# Fitting a helical minibinder to RaiA

The surface covered on RaiA, a bacterial ribosome-associated translation inhibitor, is mostly β-sheet, with adjoining loops and part of a helix. An 81-residue minibinder lays two helices across its mixture of charged and nonpolar side chains.

Target sequence: MEMRISARHFELDSAIKSYAEKRLGDIDKYFNRITDAELILTKENYRYTAELILSVPQRKLMAKATDDELTVALDMLSTKIEAQLSKFKEKLKNHRP

Starting binder: SEDEEELAILEKIDRILDEIMRYLSARIVELQDIIDEEDEDDEDEEEEDEIDRILERLLDIYQFLRQIDDRVEERIERLRQ

The predicted pose of the binder on its target:
Amino acid sequence: MEMRISARHFELDSAIKSYAEKRLGDIDKYFNRITDAELILTKENYRYTAELILSVPQRKLMAKATDDELTVALDMLSTKIEAQLSKFKEKLKNHRP
Amino acid sequence: SEDEEELAILEKIDRILDEIMRYLSARIVELQDIIDEEDEDDEDEEEEDEIDRILERLLDIYQFLRQIDDRVEERIERLRQ
């Protein structure tokens, strides 16, 4: 899965980009109908917020997480989006007779 | 100067956009939680579909506002150099 990564209020270095791709690049194993993915990393003061917006059939999904350390925010984000994708996948299954 | 006046306006716009995006993302997450809690047993399938459409529209708006704010911040950076 190709994911667009952008950083606000700080410069995205290659180590962080690689970590994000490693941590979040496997979500298409959970749900293979993702058509677009945008990851937004924002620094405000000493906190980092990671937001992931996914396009899936019929809607978009958003997850966000905040922490003093960017890698921790990315770890939390991965857990949240996996849970949301799992719930969405179950919802699609129930709406198909 | 013209640059100082432009910078002041752009910084205000940036703060307003940040506040709007923060508010909007919180509402988007709340709407997602509502949809996630509703099961197939919920008789309001039409309402759930309406919330899905609203959510997609809100996320489109959020992504657009983010693009605008990025351009505003780029201009601010150039004026500060």

All structures and binding outcomes here are computed, and none is measured experimentally. Each design mutates the parent, the best binder so far.

## 1. S25Y/L55Q/L59V/Q63W

Binder Ser25 touches target Met62 and Lys64, while Leu55 grazes target Arg59. Binder Leu59 rests on target Ile53, Lys60 and Met62, and Gln63 hydrogen-bonds to target Glu38 and Lys60.

With these mutations, predicted affinity drops. Tyr25 keeps both neighbors and Gln55 stays peripheral, but Val59 reaches only target Lys60, and Trp63 packs without the hydrogen bonds. No single mutation can be blamed.

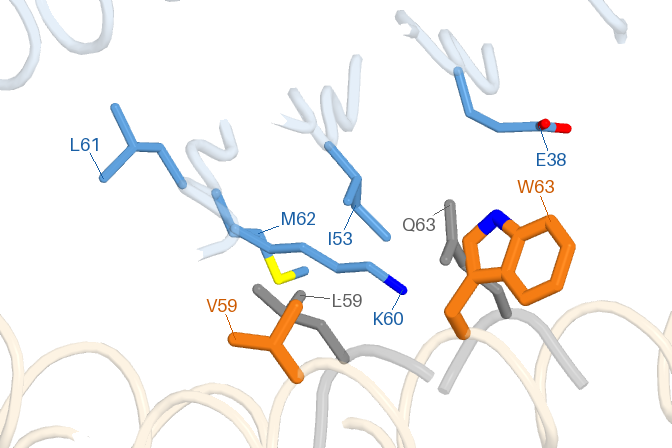
Q63W and L59V near target Glu38, Ile53, Lys60 and Met62, with old side chains gray, new ones orange and target residues blue. Dashes in these pictures mark polar contacts in a single prediction; a bond that most other predictions lack is treated as absent in the text.

## 2. Q32N

Binder Gln32 packs against target Met62 and hydrogen-bonds to its backbone. The Q32N variant's predicted affinity decreases. Asn32 keeps the hydrogen bond but loses the packing, suggesting that glutamine's extra methylene matters.

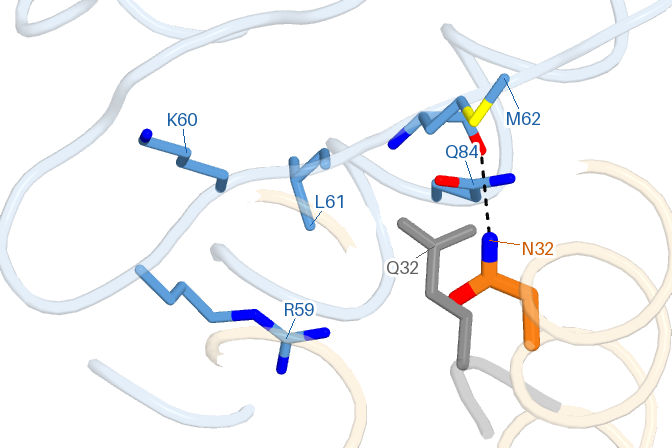
Q32N near target Lys60, Leu61 and Met62.

## 3. D49E

Binder Asp49 has no lasting target contact. The D49E variant is expected to associate about as readily as the parent. Glu49 also finds no partner, which probably explains the indifference.

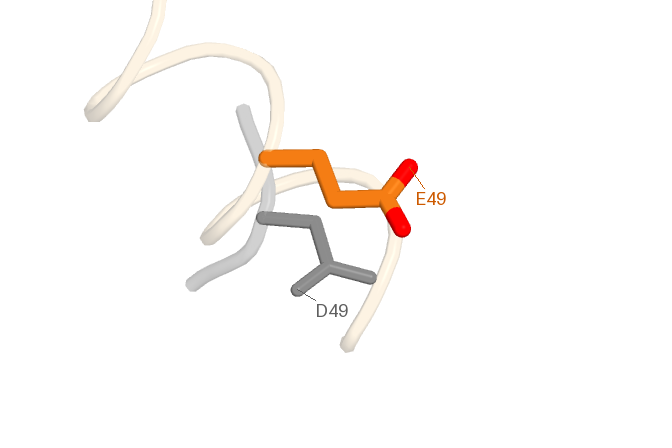
D49E, with no target residue close enough to draw.

## 4. D52W/L55E/Y62W/R66E

Binder Asp52 forms a salt bridge with target Arg59, which Leu55 brushes. Binder Tyr62 contacts target Glu51, Ile53 and Met62, and Arg66 touches target Ser6, Arg8 and Ile40.

Together, these mutations push predicted binding sharply downward. The binder cannot be placed reliably, so there are no new contacts to interpret. The bulky tryptophans or added acids may fit poorly, but their effects are inseparable.

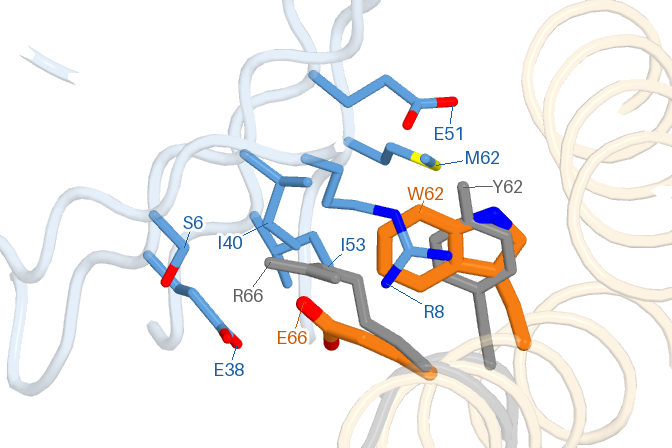
Y62W and R66E with target Ser6, Arg8, Ile40, Glu51, Ile53 and Met62.

## 5. E73L

Binder Glu73 makes a salt bridge with target Arg8 and a hydrogen bond to target His9. For E73L, the computed verdict is favorable, and it becomes the parent.

Leu73 packs against both residues, and binder Asp14 gains a hydrogen bond to target His9. Arginine and histidine offer flat faces as well as polar edges. With other binder acids already around target Arg8, covering those faces may be worth more than another charge.

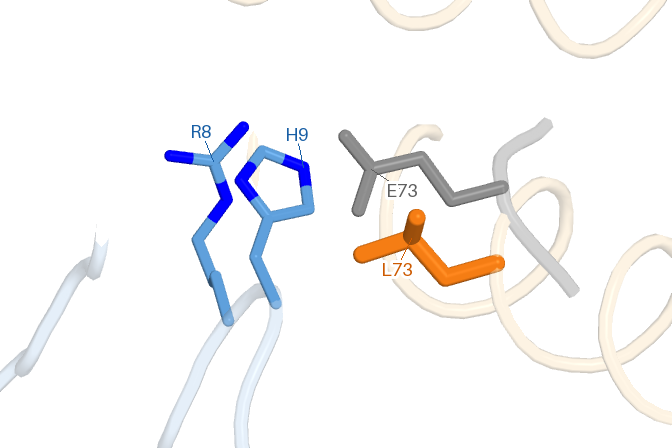
E73L beside target Arg8 and His9.

## 6. A26L

Binder Ala26 only grazes target Lys64. Where A26L is made, predicted affinity is preserved. Leu26 remains just as peripheral, so its extra bulk apparently buys nothing. The parent stays.

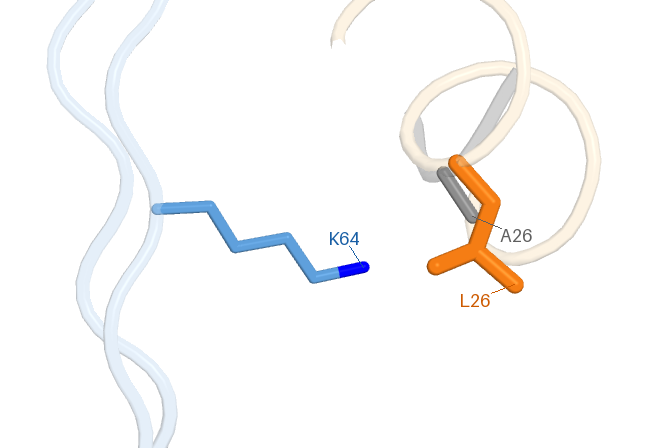
A26L near target Lys64.

## 7. L73K

Binder Leu73 lies against target Arg8 and His9. The L73K variant's modelled affinity decreases. Lys73 loses that packing and brings positive charge near target Arg8, while binder Asp14 loses its bond to target His9. Repulsion and lost coverage probably both contribute.

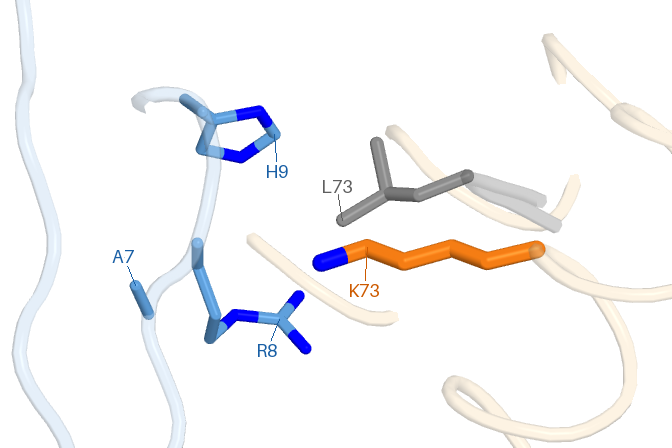
L73K near target Ala7, Arg8 and His9.

## 8. D60R

Binder Asp60 pairs with target Lys60. The D60R variant is predicted to bind about as readily as the parent. Arg60 makes no persistent contact, and binder Gln63 also loses its bond to that lysine. These interactions seem to contribute little, as is common when water competes for charged groups.

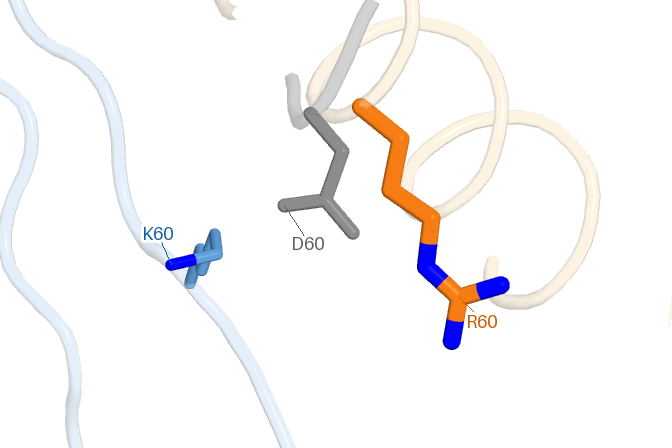
D60R near target Lys60.

## 9. D14S

In the parent, binder Asp14 forms a salt bridge with target Arg8 and a hydrogen bond to target His9. D14S pushes predicted binding downward. Ser14, shorter and uncharged, holds neither partner, suggesting that the carboxylate helps secure this end of the interface.

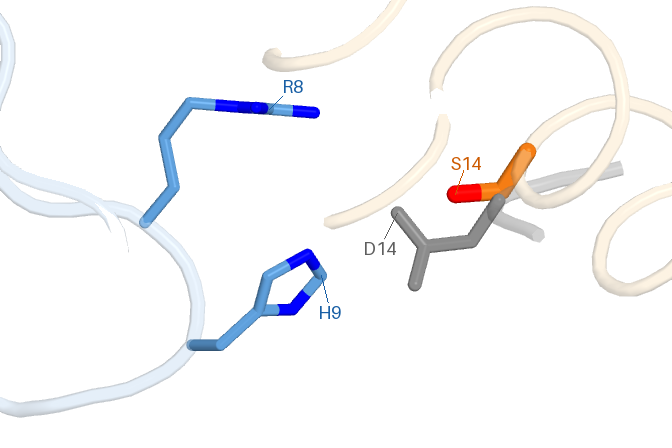
D14S near target Arg8 and His9.

## 10. Y62H

Binder Tyr62 hydrogen-bonds to target Glu51 and packs on it, Ile53 and Met62. For Y62H, the predicted verdict is neutral. His62 only brushes these residues, while binder Ser25 and Asp36 gain packing on target Lys64 and Lys87, respectively. Those gains might compensate for the smaller ring. Tyrosine is retained.

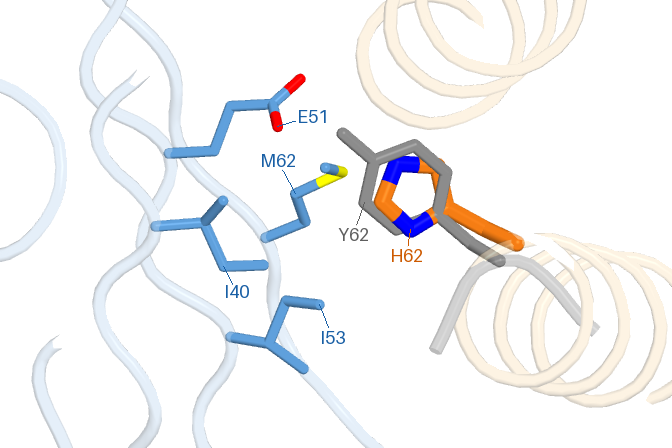
Y62H among target Ile40, Glu51, Ile53 and Met62.

## 11. L59D

Binder Leu59 sits against target Ile53, Lys60 and Met62. Where L59D is made, computed affinity holds roughly steady. Asp59 just skims target Lys60, and neighboring contacts disappear too. The contacts do not explain this tolerance, and leucine stays.

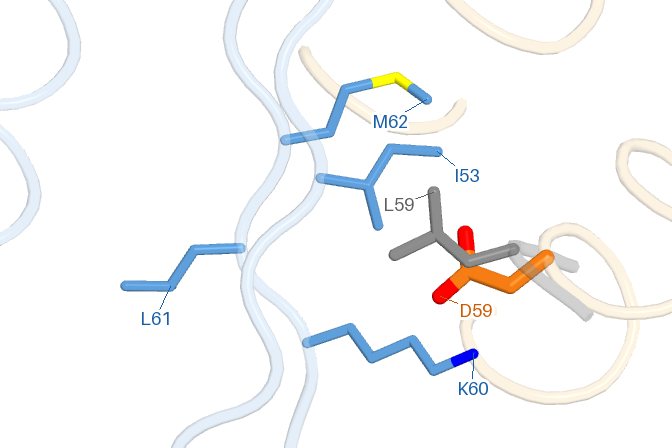
L59D near target Ile53, Lys60 and Met62.

## 12. Q63K

Binder Gln63 hydrogen-bonds to target Glu38 and Lys60 and touches target Ile53. The Q63K variant's predicted affinity is maintained. Lys63 gives up these contacts and sits near the like-charged target Lys60, so glutamine's bonds appear dispensable on their own. The parent is unchanged.

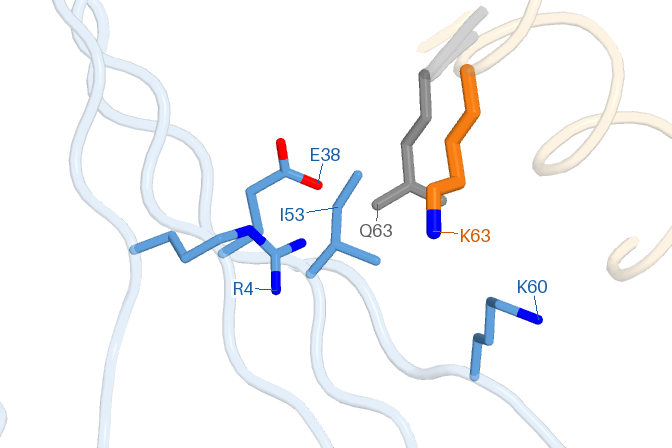
Q63K near target Arg4, Glu38, Ile53 and Lys60.

## 13. E56T

Binder Glu56 packs against target Lys60. The E56T variant is expected to associate more readily than the parent, and replaces it. Thr56 keeps the packing and adds a hydrogen bond to that lysine's backbone. A short side chain bonding to a relatively fixed backbone group plausibly sacrifices little freedom of movement.

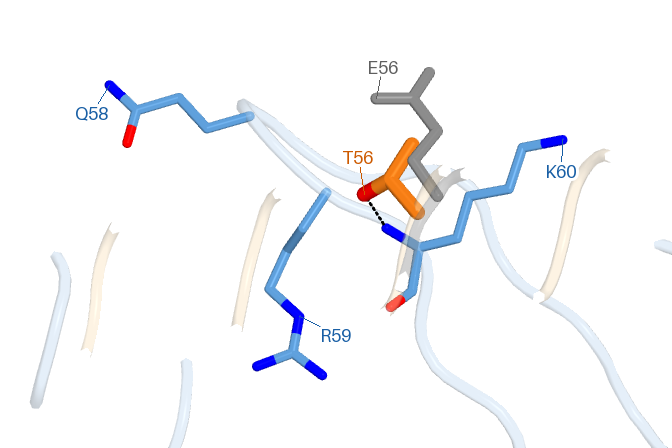
E56T beside target Gln58, Arg59 and Lys60.

## 14. D18R

Binder Asp18 forms a salt bridge with target Arg8 and a hydrogen bond to target His9. D18R pushes predicted binding steeply downward.

Arg18 packs on target His9 and pairs with target Glu44, but Asp18's bonds are gone, and binder Asp14 loses its hold on target Arg8 and His9. Reversing the charge probably disrupts a network that new pairings cannot replace.

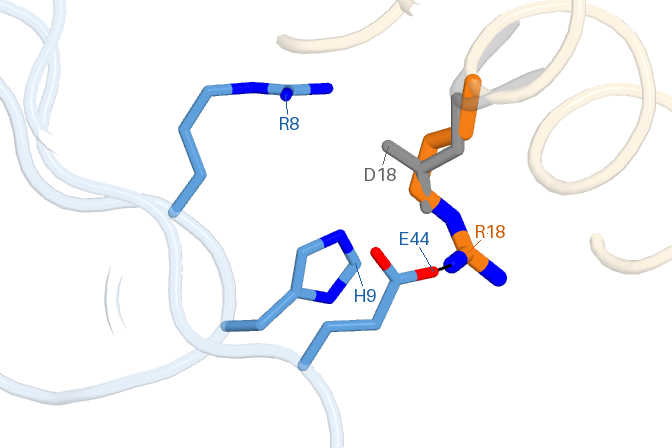
D18R near target Arg8, His9 and Glu44.

## 15. E5R/D39N/D52A/R66N

Binder Glu5 has no stable contact, Asp39 grazes target Lys91, and Asp52 pairs with target Arg59. In this parent, binder Arg66 forms a salt bridge with target Glu38 and packs on target Ile40.

The predicted verdict on this combination is favorable, and all four mutations carry forward. Arg5 and Asn39 make no lasting contact, Ala52 packs on target Arg59, and Asn66 hydrogen-bonds to target Ser6 while touching Ile40. Removing positive charge near target Arg8 might help, but no mutation is tested alone.

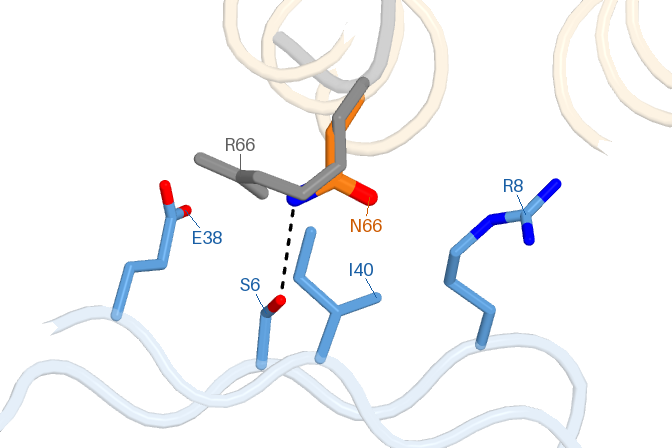
R66N near target Ser6, Arg8, Glu38 and Ile40.

## 16. L59I

Binder Leu59 now contacts target Ile53, Lys60, Leu61 and Met62. Where L59I is made, predicted affinity is preserved. Ile59 reaches only target Ile53 and Lys60, while binder Tyr62 shifts its packing from target Ile53 to Met62. As with aspartate, leucine's exact fit seems inessential. The parent stays.

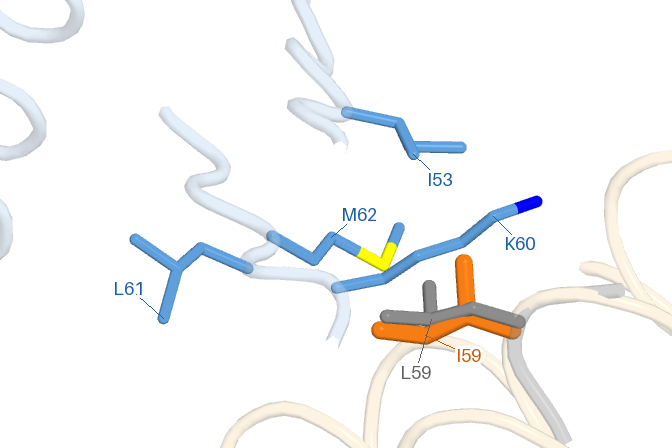
L59I beside target Ile53, Lys60, Leu61 and Met62.

## What RaiA wants from a binder

The best binder is design 15, carrying E5R/D39N/D52A/E56T/R66N/E73L. Its interface is modelled confidently, and its predicted binding is far better than the starting binder's.

Final binder: SEDERELAILEKIDRILDEIMRYLSARIVELQDIIDEENEDDEDEEEEDEIARILTRLLDIYQFLNQIDDRVLERIERLRQ

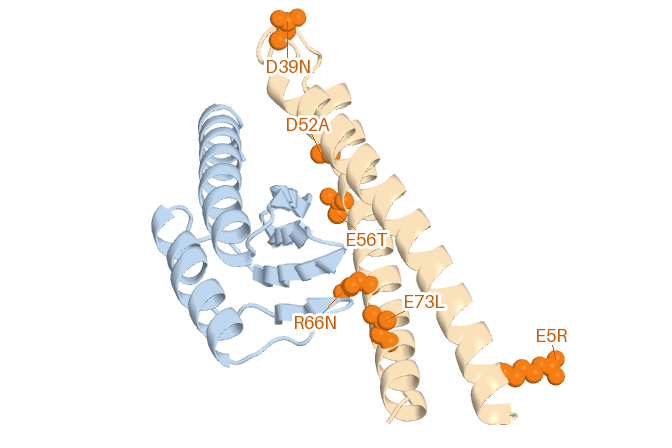
The final complex, with the target pale blue, the binder pale orange and side chains that differ from the start as orange spheres.

Around target Arg8 and His9, the predictions favor acids at binder positions 14 and 18, with leucine packing from position 73. Along the sheet, they favor Gln32 and Thr56, which combine packing with backbone hydrogen bonds at target Met62 and Lys60, respectively. Binder Ala52 and Asn66 are supported only as part of a group.

Binder positions 59, 60, 62 and 63 contact the target, yet tolerate the single substitutions tried, as do peripheral positions 26 and 49. The predictions argue against positive charge at binder positions 18 and 73, shortening Gln32, trading Asp14 for serine, and both combinations that bring tryptophan to the sheet.